# Side-chain swaps in a minibinder against ferredoxin III

The target is bacterial ferredoxin III.

Target sequence: MAEFVTGTTRGGAAWTPKFVESIDQKMCIGCGRCFKVCGRDVLELIGITEDGDIVDAFDDEAEKKVMSVKNAGNCIGCESCGKVCSKNCITHLPQAA

Starting binder: SELEEKFIDLLGEVNKLAKEKDKPDLAREAAIMFVEGMDSGKKEEYFKKGIDMLEEILKELQQ

In silico complex, binder last:
Amino acid sequence: MAEFVTGTTRGGAAWTPKFVESIDQKMCIGCGRCFKVCGRDVLELIGITEDGDIVDAFDDEAEKKVMSVKNAGNCIGCESCGKVCSKNCITHLPQAA
Amino acid sequence: SELEEKFIDLLGEVNKLAKEKDKPDLAREAAIMFVEGMDSGKKEEYFKKGIDMLEEILKELQQ
């Protein structure tokens, strides 16, 4: 029995996708590179106010912009978002089968 | 790098338009080229291929 969800490459080799688990928002600089490479509506840029409240990323009250996991279920485990993140903010884990 | 940034920007543009047309997987093979380029260290080879794919897809999306 496979321990984790697996996929098959185009050439027929097995691989184990690693799905987005979390984003370290303390390290995130809001650059948007991960959002650009993810085409599956998994991520969303949000704003954090001085008081720590979540607002629209472009709200005047936002003190910083950070990436957030919006639709984790859309993730296919390609890890592109991790590869582009210069701050290494994004954690990926395989999913139990 | 300049090639990496071009790839990321183009991938973002294609993904945006593909989502608008309800075709979210159109750039999947190009995204694989990005991962392979980053993992292999053969960035010029893989990123050029991915960019060619994305430019073709973008042309189709804009018809």

Every structure and outcome here is predicted, with no input from binding measurements.

## Round 1: N15->D + A31->I

The binder's N15 hydrogen-bonds to the backbone of target K36 and V37 and rests against G39. Binder A31, in helix 2, grazes target S80.

The N15->D + A31->I variant is predicted to lose affinity, so the starting binder remains the working design. No reliable pose emerges. Aspartate lacks asparagine's hydrogen-bond donor and isoleucine adds bulk, so either swap could be responsible.

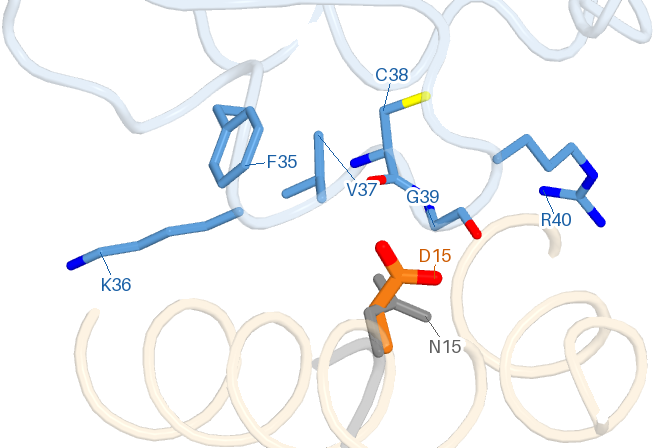
N15->D beside target residues F35 to R40, with the old side chain gray, the new one orange and the target's residues blue. Only one of the repeated predictions is pictured each time, with dashes for its possible hydrogen bonds; only those that persist from model to model count as bonds in the text.

## Round 2: L11->D

L11, in the binder's helix 1, packs against target V37.

L11->D probably binds more loosely than the working design in the prediction, and is dropped. Its placement is uncertain, but a carboxylate is likely a poor partner for nonpolar valine.

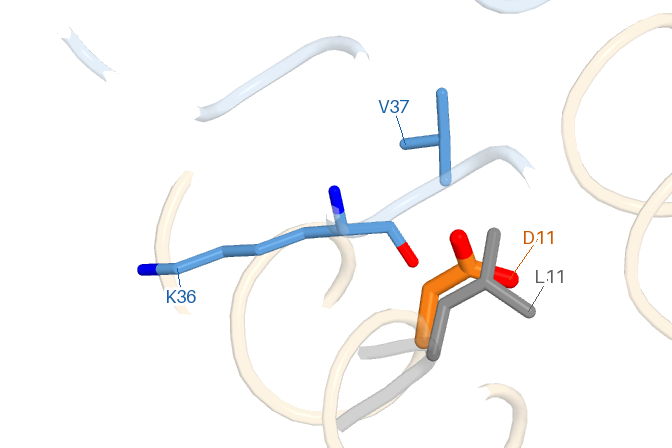
L11->D near target K36 and V37.

## Round 3: D25->S + D39->E

Binder D25 and D39, both in helix 2, form salt bridges with target R40 and K83, respectively.

The predicted change in binding is a decrease, and neither swap is kept. The variant has no dependable pose. Serine removes one charge and glutamate extends the reach of another, but their effects cannot be separated.

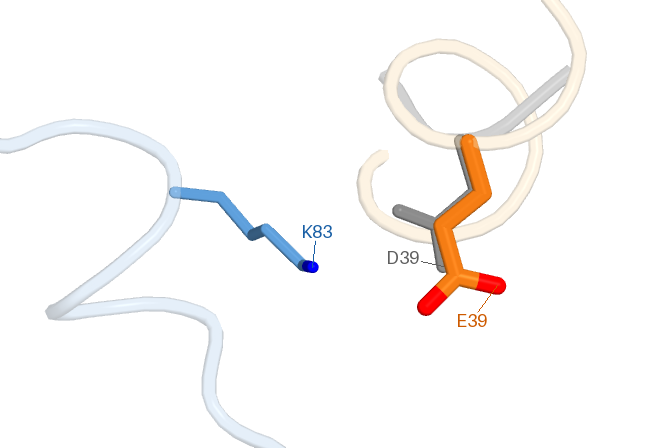
D39->E near target K83.

## Round 4: G12->L

The binder's G12 makes a backbone-to-backbone hydrogen bond with target K36.

As a result of G12->L, affinity is expected to fall, so glycine stays. The model cannot place this variant with confidence. The two backbones probably approach too closely to admit a large side chain.

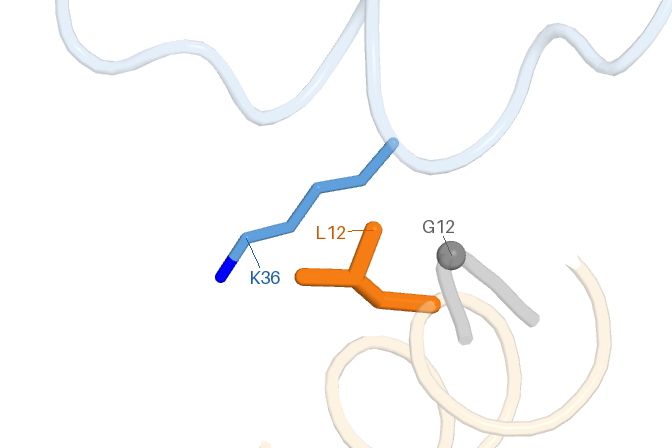
G12->L beside target K36.

## Round 5: E29->D

E29, in the binder's helix 2, lies against target R10 and forms a salt bridge with it.

With E29->D, predicted affinity climbs, and this becomes the working design. The pose shifts: D29 packs against target T9 and R10 and hydrogen-bonds to R10's backbone. Binder N15 gains contacts with target C38 and R40, although binder D25 loses its salt bridge to R40. The shorter acid may let the binder settle closer to the target's loops.

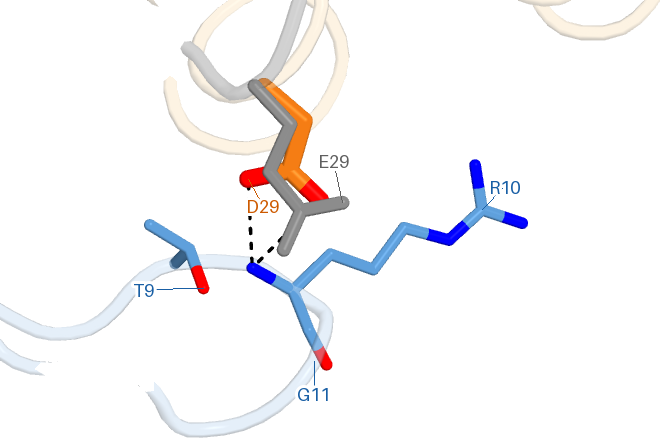
E29->D with target T9, R10 and G11.

## Round 6: L26->S

L26, in the binder's helix 2, has no persistent contact with the target.

The L26->S variant loses affinity in the model and is set aside. Serine makes no lasting contact either, but the pose moves and binder N15 loses its backbone hydrogen bonds to target V37 and C38, even as salt bridges return elsewhere. The effect is probably indirect, perhaps because serine supports a helix less well than leucine.

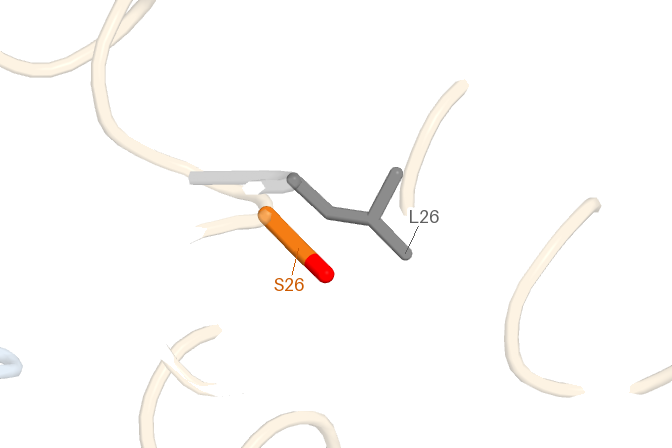
L26->S, with no target residue close enough to be drawn.

## Round 7: A31->M

In the working design, binder A31 sits against target C78.

A31->M is predicted to be the looser binder, so alanine stays. Methionine still touches C78, but binder N15 loses its contacts with target C38 and R40. Space here is likely limited, which would also fit the earlier variant containing isoleucine.

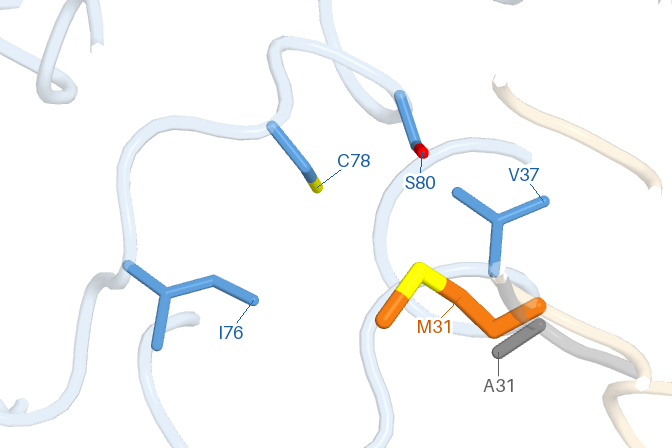
A31->M among target V37, I76, C78 and S80.

## Round 8: L11->K

The binder's L11 still rests on target V37.

The computed change in binding for L11->K is a decrease, and leucine is retained. Lysine packs against V37 and adds a hydrogen bond to its backbone, while binder N15 and K19 lose packing against target R40. Since both charges fare worse here, the position appears to favor a nonpolar side chain.

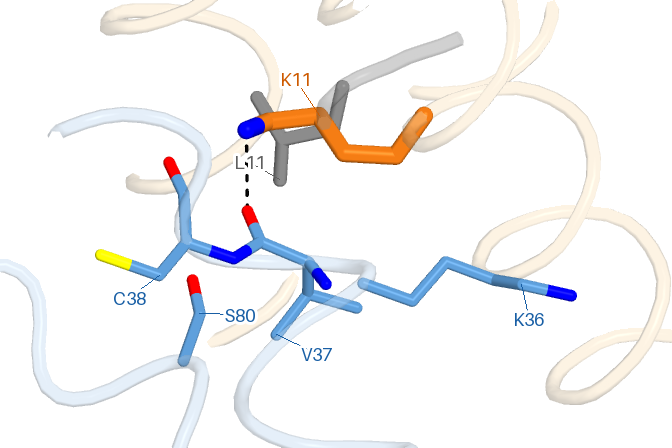
L11->K with target K36, V37, C38 and S80.

## Round 9: K16->N

K16, in the binder's helix 1, only brushes target G39.

As a result of K16->N, predicted affinity is lost, and the swap is discarded. Asparagine brushes G39 too, while binder K19 loses contact with target N74 and binder R28 loses a hydrogen bond to target T8. The local contacts explain little, though asparagine's low helix propensity may contribute.

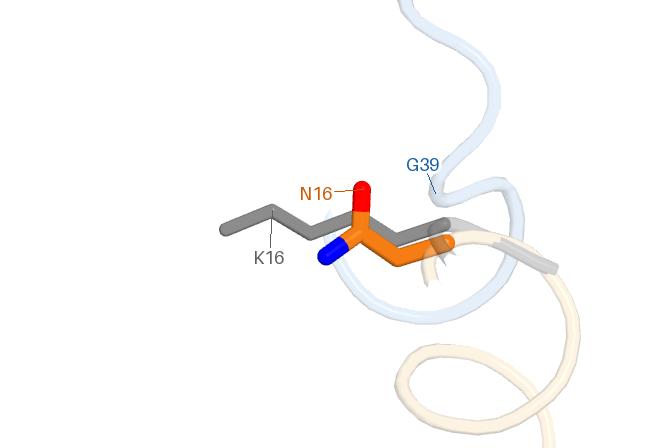
K16->N beside target G39.

## Round 10: I32->M

The binder's I32, in helix 2, packs against target W15.

With I32->M, modelled affinity slips, and the working design stands. Methionine leaves W15 and only skims target C78. The pose shifts, and binder N15 trades its backbone hydrogen bonds with target V37 and C38 for one with K36. Flexible methionine may hold this helix in place less well than branched isoleucine.

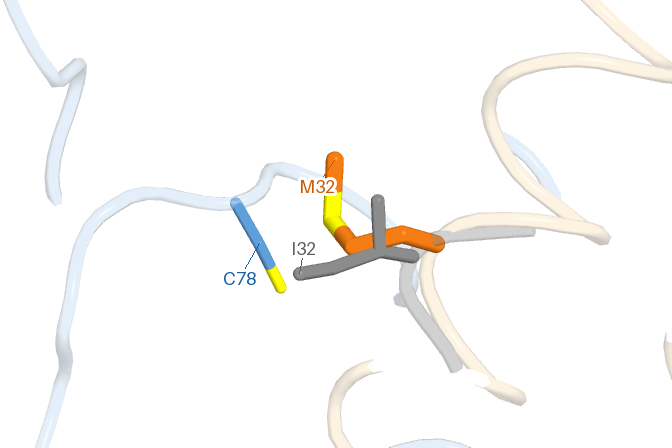
I32->M near target C78.

## Round 11: G12->R + I32->P

Binder G12 now lightly touches target residues K36 to G39, and binder I32 lies against target W15.

The G12->R + I32->P variant is predicted to lose a great deal of affinity and is rejected. It finds no reliable pose. Arginine may crowd the target's backbone and proline may disrupt helix 2, but neither swap can be singled out.

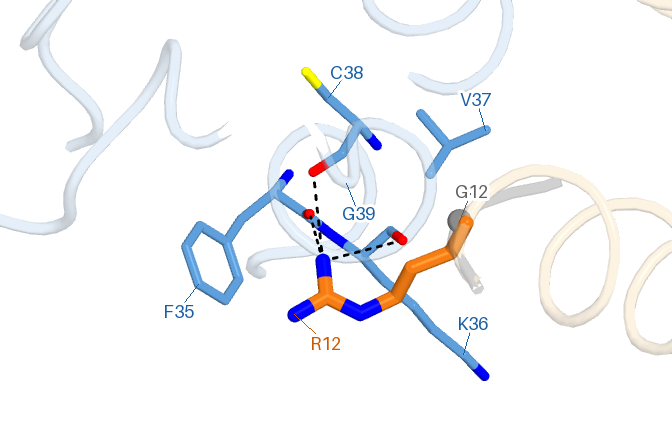
G12->R beside target residues F35 to G39.

## Round 12: P24->D + A31->S

P24, in the binder loop before helix 2, grazes target R40 and I76. Binder A31 packs against target C78.

P24->D + A31->S probably binds more tightly, by prediction, and both swaps enter the working design. D24 forms a salt bridge with R40, while S31 stays small and keeps the C78 contact. Binder N15 gives up some contacts, including its hydrogen bond to target V37. The new charge pair is a plausible reason for the gain, but neither swap is tested alone.

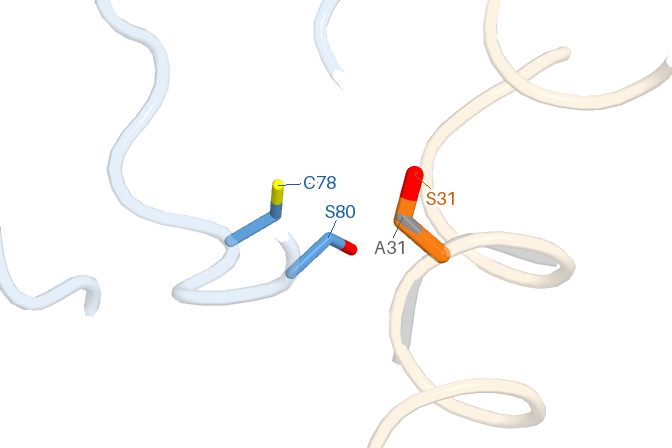
A31->S with target C78 and S80.

## Round 13: N15->H

The binder's N15 now packs against target R40.

The predicted change in binding for N15->H is a decrease, so asparagine stays. Histidine touches target G39, R40 and I76, but binder K16, F34 and D39 each lose a packing contact. The ring may fit this loop less well than a compact amide.

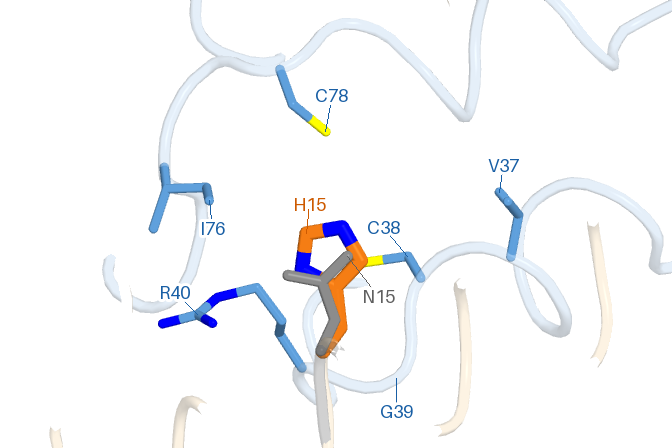
N15->H among target residues V37 to R40, I76 and C78.

## Round 14: I57->D

I57, in the binder's helix 3, makes only glancing contact with target R10.

As a result of I57->D, predicted affinity is gained, and the swap joins the working design. D57 has no persistent target contact. Binder N15 gains a hydrogen bond to target R40, while binder R28 and D29 lose theirs to the backbone of target T8 and R10. These contacts do not clearly explain the gain, though longer-range attraction to R10 is possible.

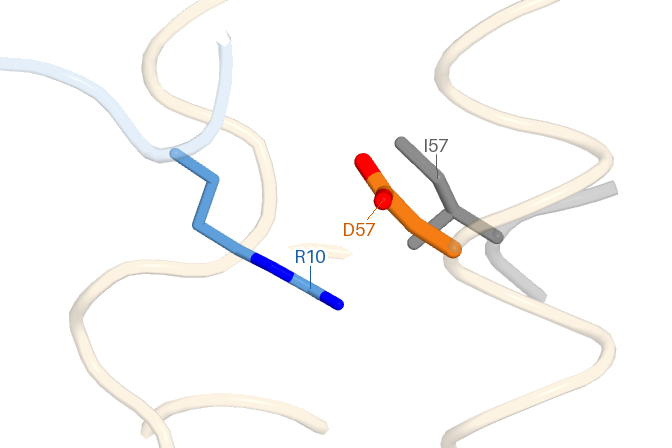
I57->D near target R10.

## Round 15: I32->M

In the updated working design, binder I32 still lies against target W15.

Where I32->M is made, predicted affinity slips again, and isoleucine is kept. This time methionine retains W15 and also reaches target T9, so lost contact cannot explain both results. Isoleucine's more rigid shape may simply suit the site better.

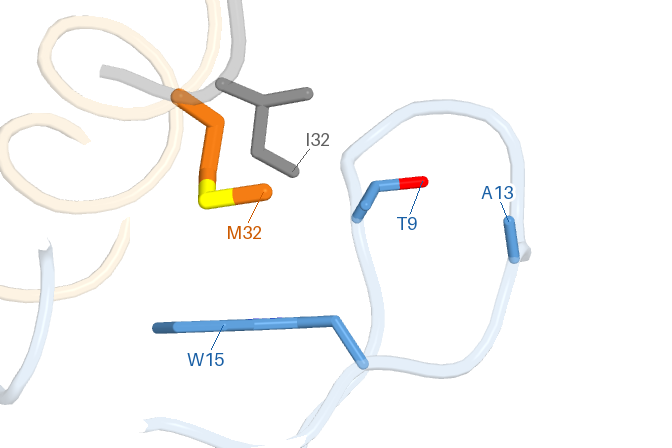
I32->M with target T9, A13 and W15.

## Round 16: N15->H

Binder N15 now both packs against target R40 and hydrogen-bonds to it.

The N15->H variant suffers a large predicted loss of affinity and is dropped. Histidine again touches target G39, R40 and I76, but without the hydrogen bond. That may be why the same swap costs more here than before.

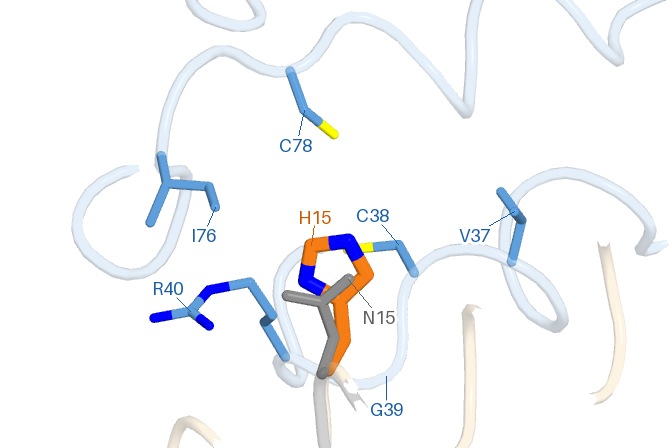
N15->H beside target residues V37 to R40, I76 and C78.

## Round 17: R28->A

R28, in the binder's helix 2, packs against target T9 and W15.

R28->A is predicted to bind more tightly than the working design and is adopted. Alanine keeps both contacts, and binder N15 regains backbone hydrogen bonds to target V37 and C38. Removing a long, positive side chain near target R10 may ease crowding or repulsion.

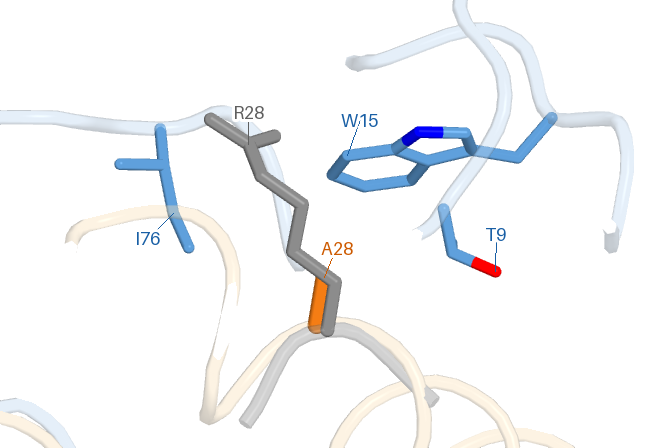
R28->A with target T9, W15 and I76.

## The resulting design

The best design carries P24->D + R28->A + E29->D + A31->S + I57->D. Its interface is confidently modelled, and it is predicted to bind far better than the starting binder.

Final binder: SELEEKFIDLLGEVNKLAKEKDKDDLAADASIMFVEGMDSGKKEEYFKKGIDMLEEDLKELQQ

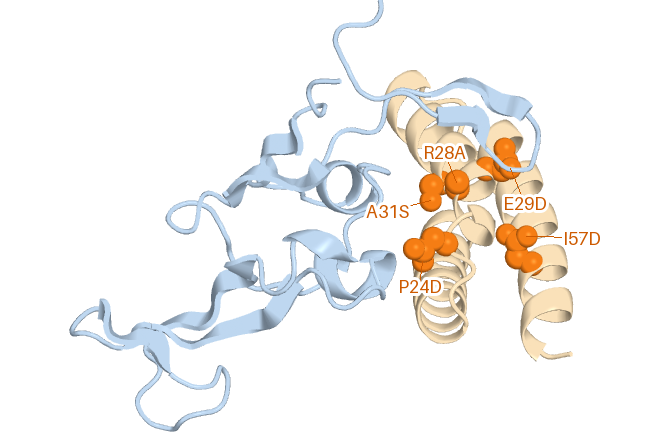
The whole final complex, with the target pale blue, the binder pale orange and the side chains that differ from the start as orange spheres.

## What this target wants from a binder

The predictions favor acids facing the target's basic residues. Binder E4 and E5 pair with target R33, D9 with K36, D24 with R40, D39 with K83, and E60 with R10. Between these charges, binder I8, L11, F34, V35 and M38 supply nonpolar packing across target V37, V84 and the stems of K36 and K83. Several of these positions are never varied, so their importance is inferred from the modelled structure.

Near the target's loops, compact side chains are favored. Binder N15 offers an amide to the backbone of target V37 and C38 and to R40, and binder D29 hydrogen-bonds to target T9 and G11. Small residues suit binder position 28, against target T9 and W15, and position 31, against target C78.

On the binder, the predictions argue against charge at 11, bulk at 12 or 31, histidine at 15, and methionine in place of I32. They also favor keeping K16 and L26, whose replacement is costly even when they make little or no direct contact.